Stepwise mutation of an antibody against acyl-CoA thioesterase

The target is an acyl-CoA thioesterase from Pseudomonadota: MKFDWPVQVYWEDTDAGGVVYHSQYLNFMERARTEFLRSLGLMQTALRDDLGVLFVVRNIQIRFKKPANFDDALNVNTQLLKVGRSLLEFEQNIYRGDEHLIAAKVDVVCIGADSFKPVSIPSQMMSLLTL

The starting antibody Fv, with heavy chain (HC) and light chain (LC) each numbered sequentially: VH: EVQLVESGGDLVKPGGSLKLSCAASRFLSNNLYASWVRQTPDKRLEWVATIYNNGINKYYPDSVKGRFTISRDNAKNTLYLQMSSLRSEDTAMYYCARPRNFALAYWGQGTSVTVSS VL: DVVMTQTPLSLPVSLGDQASISCRSSQSVQNEDGVNLLHWYLQKPGQSPKVLMYKATNRFSGVSDRFSGSGSGTDFTLKISRVEAEDLGVYFCSQTLGNDITFGAGTKLELK

Predicted structure:
Amino acid sequence: MKFDWPVQVYWEDTDAGGVVYHSQYLNFMERARTEFLRSLGLMQTALRDDLGVLFVVRNIQIRFKKPANFDDALNVNTQLLKVGRSLLEFEQNIYRGDEHLIAAKVDVVCIGADSFKPVSIPSQMMSLLTL
Amino acid sequence: EVQLVESGGDLVKPGGSLKLSCAASRFLSNNLYASWVRQTPDKRLEWVATIYNNGINKYYPDSVKGRFTISRDNAKNTLYLQMSSLRSEDTAMYYCARPRNFALAYWGQGTSVTVSS
Amino acid sequence: DVVMTQTPLSLPVSLGDQASISCRSSQSVQNEDGVNLLHWYLQKPGQSPKVLMYKATNRFSGVSDRFSGSGSGTDFTLKISRVEAEDLGVYFCSQTLGNDITFGAGTKLELK
């Protein structure tokens, strides 16, 4: 399942020369994952309140191919590759037009909102995570 | 405060149709799903429908599958239950409910449906 | 379908008594993490059901500490340490392990 999310680069995202900070790509990818899950009906506040669970990032592997600059219009492509017992594996790529800037794999784990320990993805959530 | 108000209950003949509404005081989309539960005259509770906040994933027990359709309008904060091919055993008080901590934590006051020849 | 069986169906008590209500499921209602997806409701006369307990042992906000839940898997108990008049009504157990929700037939707590 593929999902595209537009991101406009603002000055706050960049250094003095208008080049996007490396860490800022993590924020762009997080926004895209949040909106991907929202499009499936999986809002974090609903998960916490209704099912007592949250998603948190466990691992990010990221390759910086080319920099983004101030005022660039970016597309963050998000694909859910695997749904494990407690784990969601995402592939995320950031483009400027056809130009591939960032390649990443992101592992997200379902945790108990109170325990902060990994838990199985509830069947109610699995109902919304069809590949 | 979460407040749920059901409406649209009526007396109908067997084979008839009826559409129930549930008005929510807070955004319906703040919950992962919402449900209809009915209470028959013998006071037993029976779940009859669930819809997820994506408006697509819907679930029903076999007793109503194919006859009842749950739907929602998030802009109006309203949940619906379209009932068709009604039978005498569908006579009940119909409640809408919303979850918290896996349980159906918020219930309306109900709307009464009577199916009688 | 997960069938929920409550016993007793009627429980006559005197005020101040301890009361105990049983709920048995035809299949385990425990998820893969050992969490029991079993809940308790009280319906007072003329009212809609109100949630008392979630995940077998947890009280909802505003529920008296006179209520306690126990059990695991298929066998669950709700206890009331000292019955008060406002506790009278019908108690239901319910499971939410999957998308299908099922309820017990209810236990009526009533004065002798």

All structures and binding changes here are computed, and none has been confirmed by measurement.

HC Arg100, in CDR-H3, only grazes target Asp49 and Asp50. Would R100G be expected to raise or lower binding?

Prediction: Lower it, most likely. Glycine also skims both aspartates, while packing shifts elsewhere. Losing a positive charge near two acids, or loosening the loop, may be responsible. Arg100 stays.

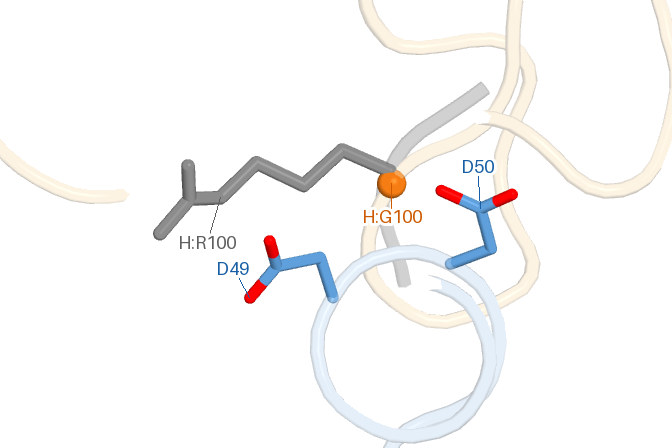
HC R100G beside target Asp49 and Asp50, with the old side chain gray, the new one orange and target residues blue. In every panel, a dashed line is a polar contact in that particular model; the description keeps to bonds found in a majority of the models.

LC Asp33, in CDR-L1, forms a salt bridge with target Arg85, packs against Val119 and Ser120, and hydrogen-bonds to Ser120. Is D33N a gain-of-affinity mutation?

Prediction: Yes, affinity improves. Asparagine gives up the salt bridge but keeps the packing and the bond to the Ser120 backbone, and LC Glu32 gains contacts with target Pro122 and Ser123. A neutral amide may be easier to bury here than an acid. D33N enters the working design.

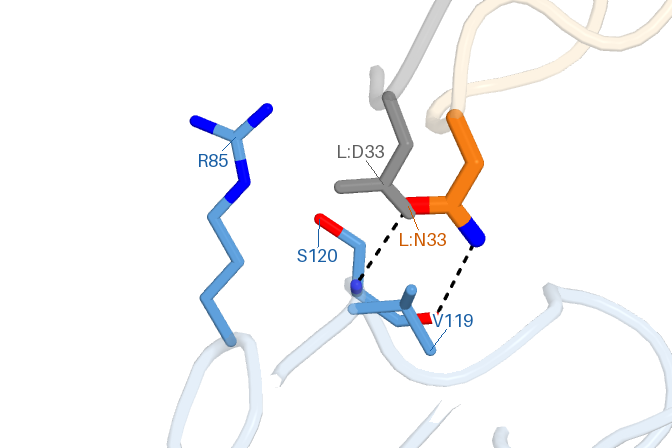
LC D33N with target Arg85, Val119 and Ser120.

HC Leu32, in CDR-H1, rests against target Leu47, Asp50 and Leu51, and its backbone hydrogen-bonds to Asp50. Does L32R make the antibody a weaker binder?

Prediction: Yes, far weaker. The variant has no reliable pose, so its contacts are unknown. A long, charged side chain probably fits poorly among the target's leucines. Leu32 stays.

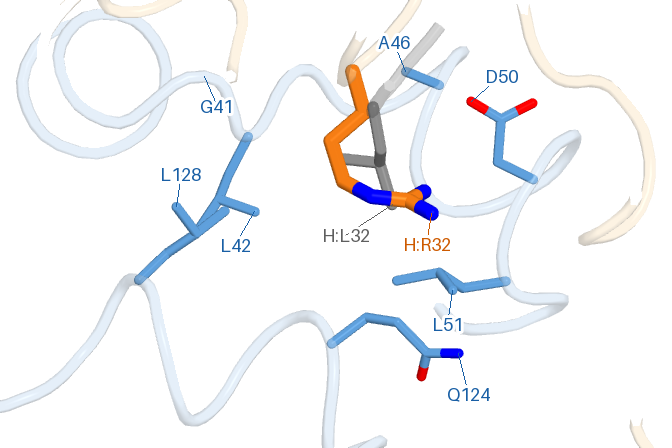
HC L32R with target Gly41, Leu42, Ala46, Asp50, Leu51, Gln124 and Leu128.

HC Phe102, in CDR-H3, lies against target Leu51 and Pro122 and shares a backbone hydrogen bond with Asp50. Should F102Y raise or lower binding?

Prediction: Raise it, most likely. Tyrosine keeps the backbone bond and the Leu51 contact but loses Pro122. Its hydroxyl finds no partner, so the contacts do not explain the gain. F102Y is carried forward.

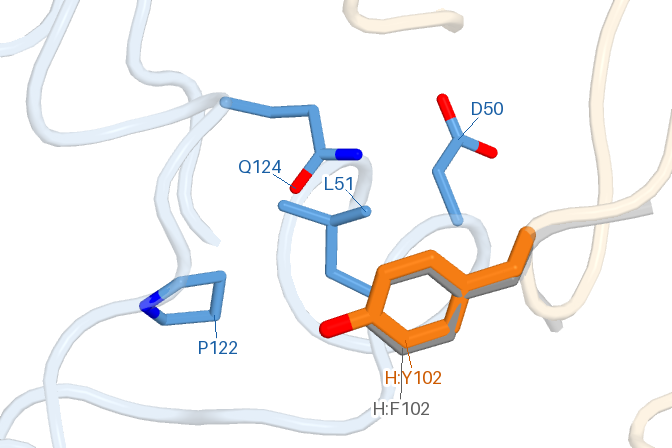
HC F102Y with target Asp50, Leu51, Pro122 and Gln124.

HC Asn31, in CDR-H1, touches and hydrogen-bonds to target Asp50. Does N31K gain affinity?

Prediction: No, affinity is about the same. Lysine forms a salt bridge with Asp50, apparently trading one polar interaction for another of similar worth. The working design keeps Asn31.

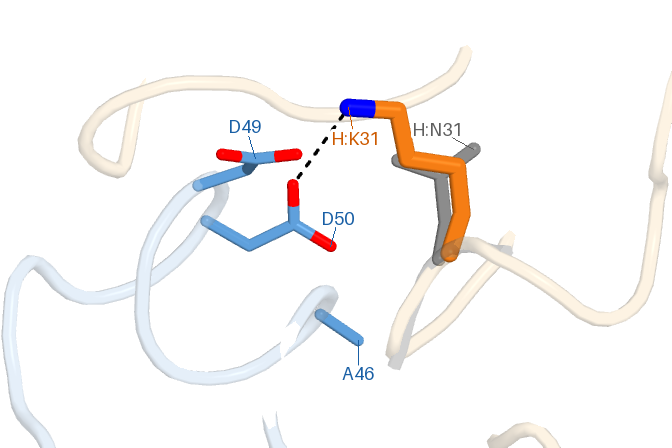
HC N31K with target Ala46, Asp49 and Asp50.

HC Asn53, in CDR-H2, sits against target Gly41. Does N53A weaken binding?

Prediction: No, binding is essentially unchanged. Alanine still reaches Gly41, and HC Arg100 picks up a salt bridge with target Asp49. The amide seems to contribute little, but the mutation is not adopted.

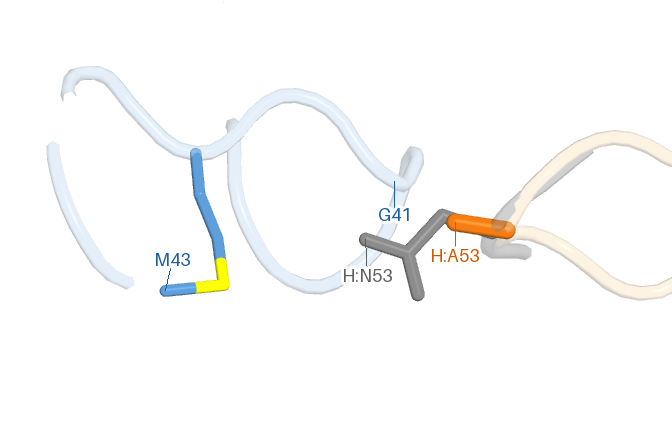
HC N53A with target Gly41 and Met43.

Back at HC Leu32, with its contacts to target Leu47, Asp50 and Leu51, would L32S be expected to raise or lower binding?

Prediction: Lower it, most likely. Serine adds a hydrogen bond to Asp50 but loses both target leucines. Together with the arginine result, this suggests that nonpolar packing matters more here than pairing with the acid. Leu32 remains.

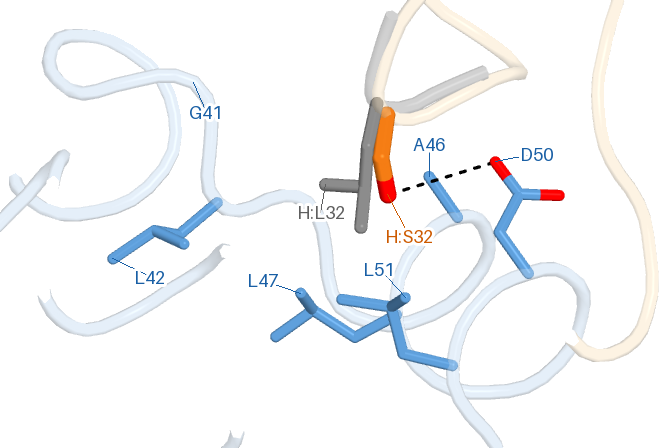
HC L32S with target Gly41, Leu42, Ala46, Leu47, Asp50 and Leu51.

LC Gly98, in CDR-L3, just brushes target Ser123 and Gln124. Is G98T a gain-of-affinity mutation?

Prediction: No, affinity hardly moves. Threonine makes only glancing contact with Gln124, so the added atoms seem to find little to hold. Gly98 is retained.

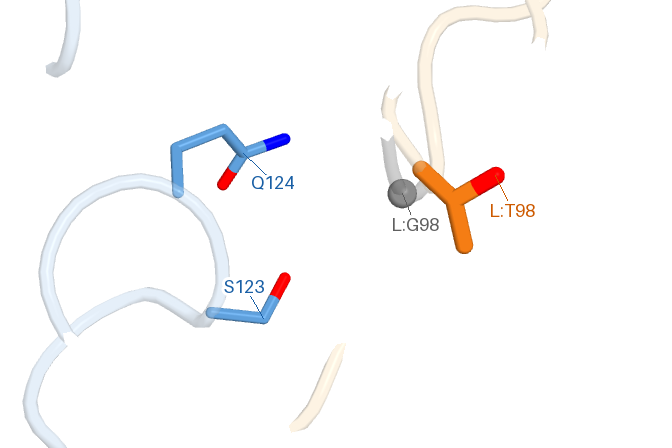
LC G98T with target Ser123 and Gln124.

LC Asn33 packs against target Val119 and Ser120 and hydrogen-bonds to the Ser120 backbone. Does N33G make a weaker binder?

Prediction: Yes, weaker. Glycine scarcely reaches either residue and the bond disappears, a loss that new contacts elsewhere apparently cannot repay. Removing the original charge thus seems useful only if a suitable side chain remains. Asn33 stays.

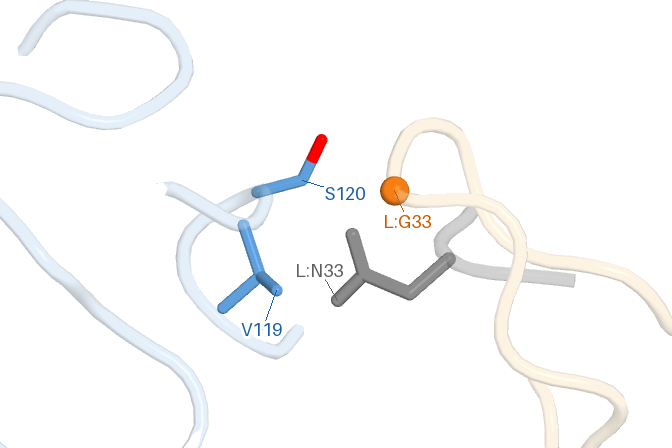
LC N33G with target Val119 and Ser120.

HC Tyr102 leans on target Leu51 and bonds backbone to backbone with Asp50. Should Y102W raise or lower binding?

Prediction: Neither; it likely leaves binding unchanged. Tryptophan keeps both interactions, hydrogen-bonds to the Leu51 backbone and reaches Pro122 and Gln124. The site appears to accept a larger ring without rewarding the extra contacts. Tyr102 is kept.

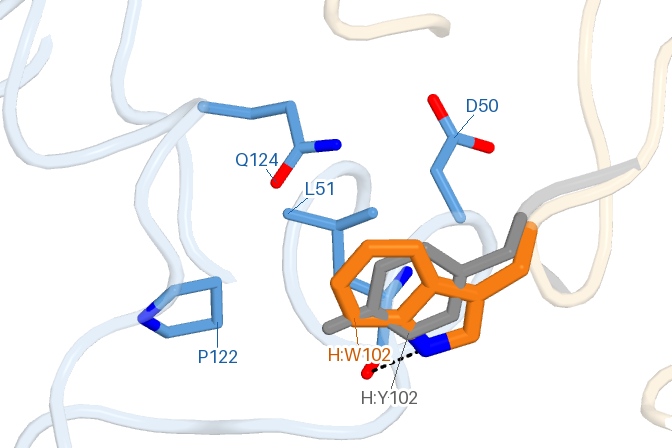
HC Y102W with target Asp50, Leu51, Pro122 and Gln124.

LC Asn33 still lies against target Val119 and Ser120, bonded to the latter's backbone. Does N33F gain affinity?

Prediction: No, it sharply reduces affinity, and no dependable pose emerges. A phenyl ring cannot supply the side-chain hydrogen bond and may be too bulky beside this target loop. Asn33 remains.

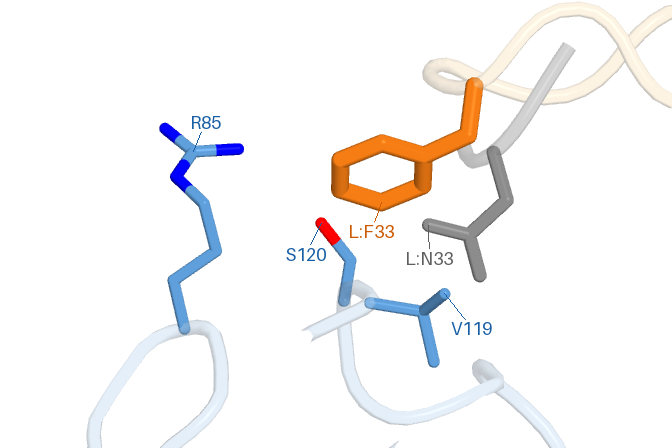
LC N33F overlaid on the working design's pose, with target Arg85, Val119 and Ser120.

Its neighbor, LC Glu32, touches target Ser120 and Pro122 and hydrogen-bonds to the Ser123 backbone. Does E32W weaken binding?

Prediction: Yes, greatly. The complex cannot be placed with confidence. Plausibly, the rigid indole crowds the loop and cannot reproduce the glutamate's hydrogen bond. Glu32 stays.

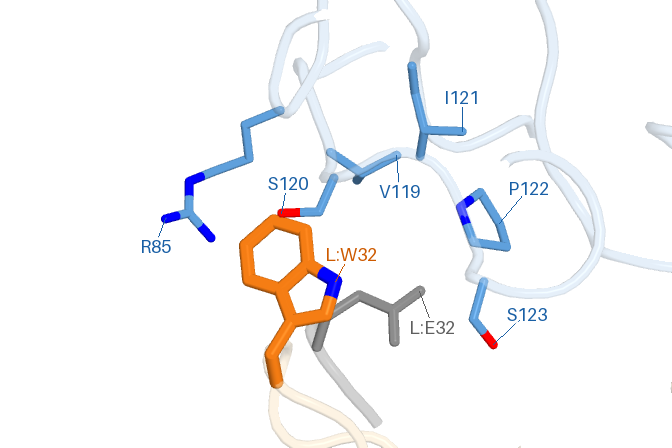
LC E32W overlaid on the working design's pose, with target Arg85, Val119, Ser120, Ile121, Pro122 and Ser123.

HC Asn53 contacts only target Gly41. Would N53Y be expected to raise or lower binding?

Prediction: Raise it, most likely. Tyrosine covers Gly41 and extends to Met43, while HC Arg100 settles against target Asp49. The ring probably helps by reaching a nonpolar surface that neither asparagine nor alanine packs against. N53Y joins the working design.

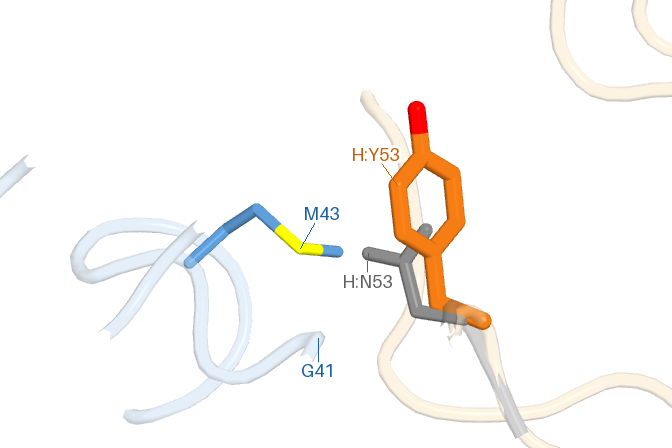
HC N53Y with target Gly41 and Met43.

HC Pro99, in CDR-H3, presses against target Asp50. Is P99H a gain-of-affinity mutation?

Prediction: No, it reduces affinity. Histidine hardly meets Asp50, and a hydrogen bond to target Gln124 shifts from LC Thr96 to LC Gly98. Proline may both supply close packing and hold CDR-H3 in shape. It is retained.

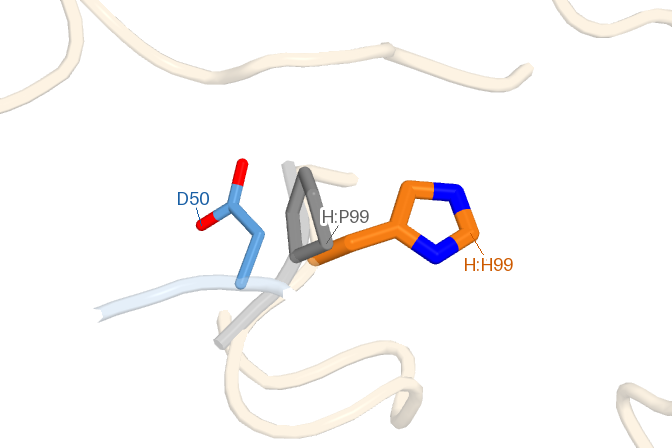
HC P99H with target Asp50.

In the current working design, HC Tyr102 packs against target Leu51 and Gln124 and keeps its backbone bond with Asp50. Does Y102R make a weaker binder?

Prediction: Yes, much weaker. Arginine touches Asp50 and Leu51 but forms no salt bridge and loses Gln124. HC Asn101 also loses its backbone bond with Asp50, and LC Thr96 its bond with Gln124. A flexible, charged chain seems a poor substitute for a flat ring. Tyr102 stays.

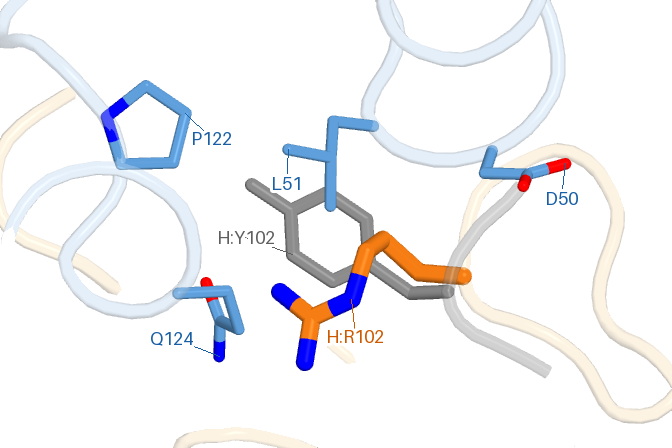
HC Y102R with target Asp50, Leu51, Pro122 and Gln124.

Starting from the same contacts with target Asp50, Leu51 and Gln124, should HC Y102G raise or lower binding?

Prediction: Lower it, and by a wide margin. Only the backbone bond survives at this position. HC Asn31 also loses its hydrogen bond to target Asp50, HC Leu32 its contact with Leu47, and HC Arg100 its contact with Asp49. The ring probably supports the surrounding interface as well as making contacts of its own. Tyr102 is kept.

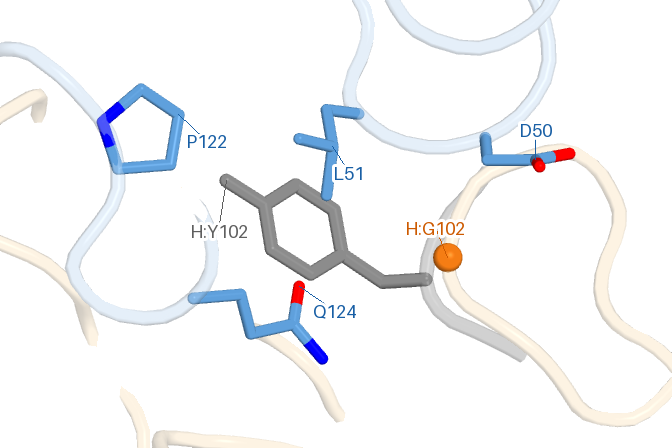
HC Y102G with target Asp50, Leu51, Pro122 and Gln124.

The best design carries LC D33N and HC N53Y/F102Y. It has a confidently modelled interface and is predicted to bind far better than the start.

Its sequence is: VH: EVQLVESGGDLVKPGGSLKLSCAASRFLSNNLYASWVRQTPDKRLEWVATIYYNGINKYYPDSVKGRFTISRDNAKNTLYLQMSSLRSEDTAMYYCARPRNYALAYWGQGTSVTVSS VL: DVVMTQTPLSLPVSLGDQASISCRSSQSVQNENGVNLLHWYLQKPGQSPKVLMYKATNRFSGVSDRFSGSGSGTDFTLKISRVEAEDLGVYFCSQTLGNDITFGAGTKLELK

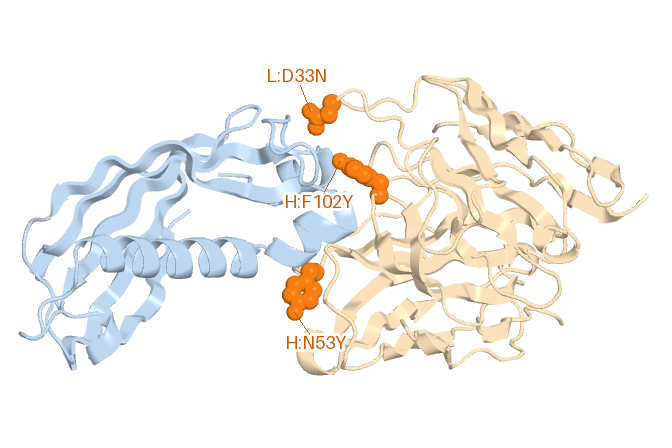
The final complex, with the target pale blue, the antibody pale orange and the mutated side chains as orange spheres.

For this target, the predictions favor nonpolar cover of the helical patch around Leu47 and Leu51, supplied by leucine at HC 32 and an aromatic ring at HC 102. Tyrosine does better there than phenylalanine, and tryptophan does about as well as tyrosine. Another tyrosine, at HC 53, extends the cover to target Gly41 and Met43.

Target Asp49 and Asp50 take backbone hydrogen bonds from CDR-H3, where Pro99 and Arg100 appear worth keeping. Along the target stretch from Val119 to Ser123, the predictions favor polar side chains that bond to backbone: glutamate at LC 32 and neutral asparagine at LC 33. HC 31 and LC 98 tolerate the mutations tried, with no predicted gain.

The predictions argue against arginine at HC 32 or 102, bulky aromatics at LC 32 or 33, and shrinking the side chains at HC 32, HC 102 or LC 33. They also suggest that an added salt bridge or hydrogen bond is not, by itself, a reason to expect tighter binding.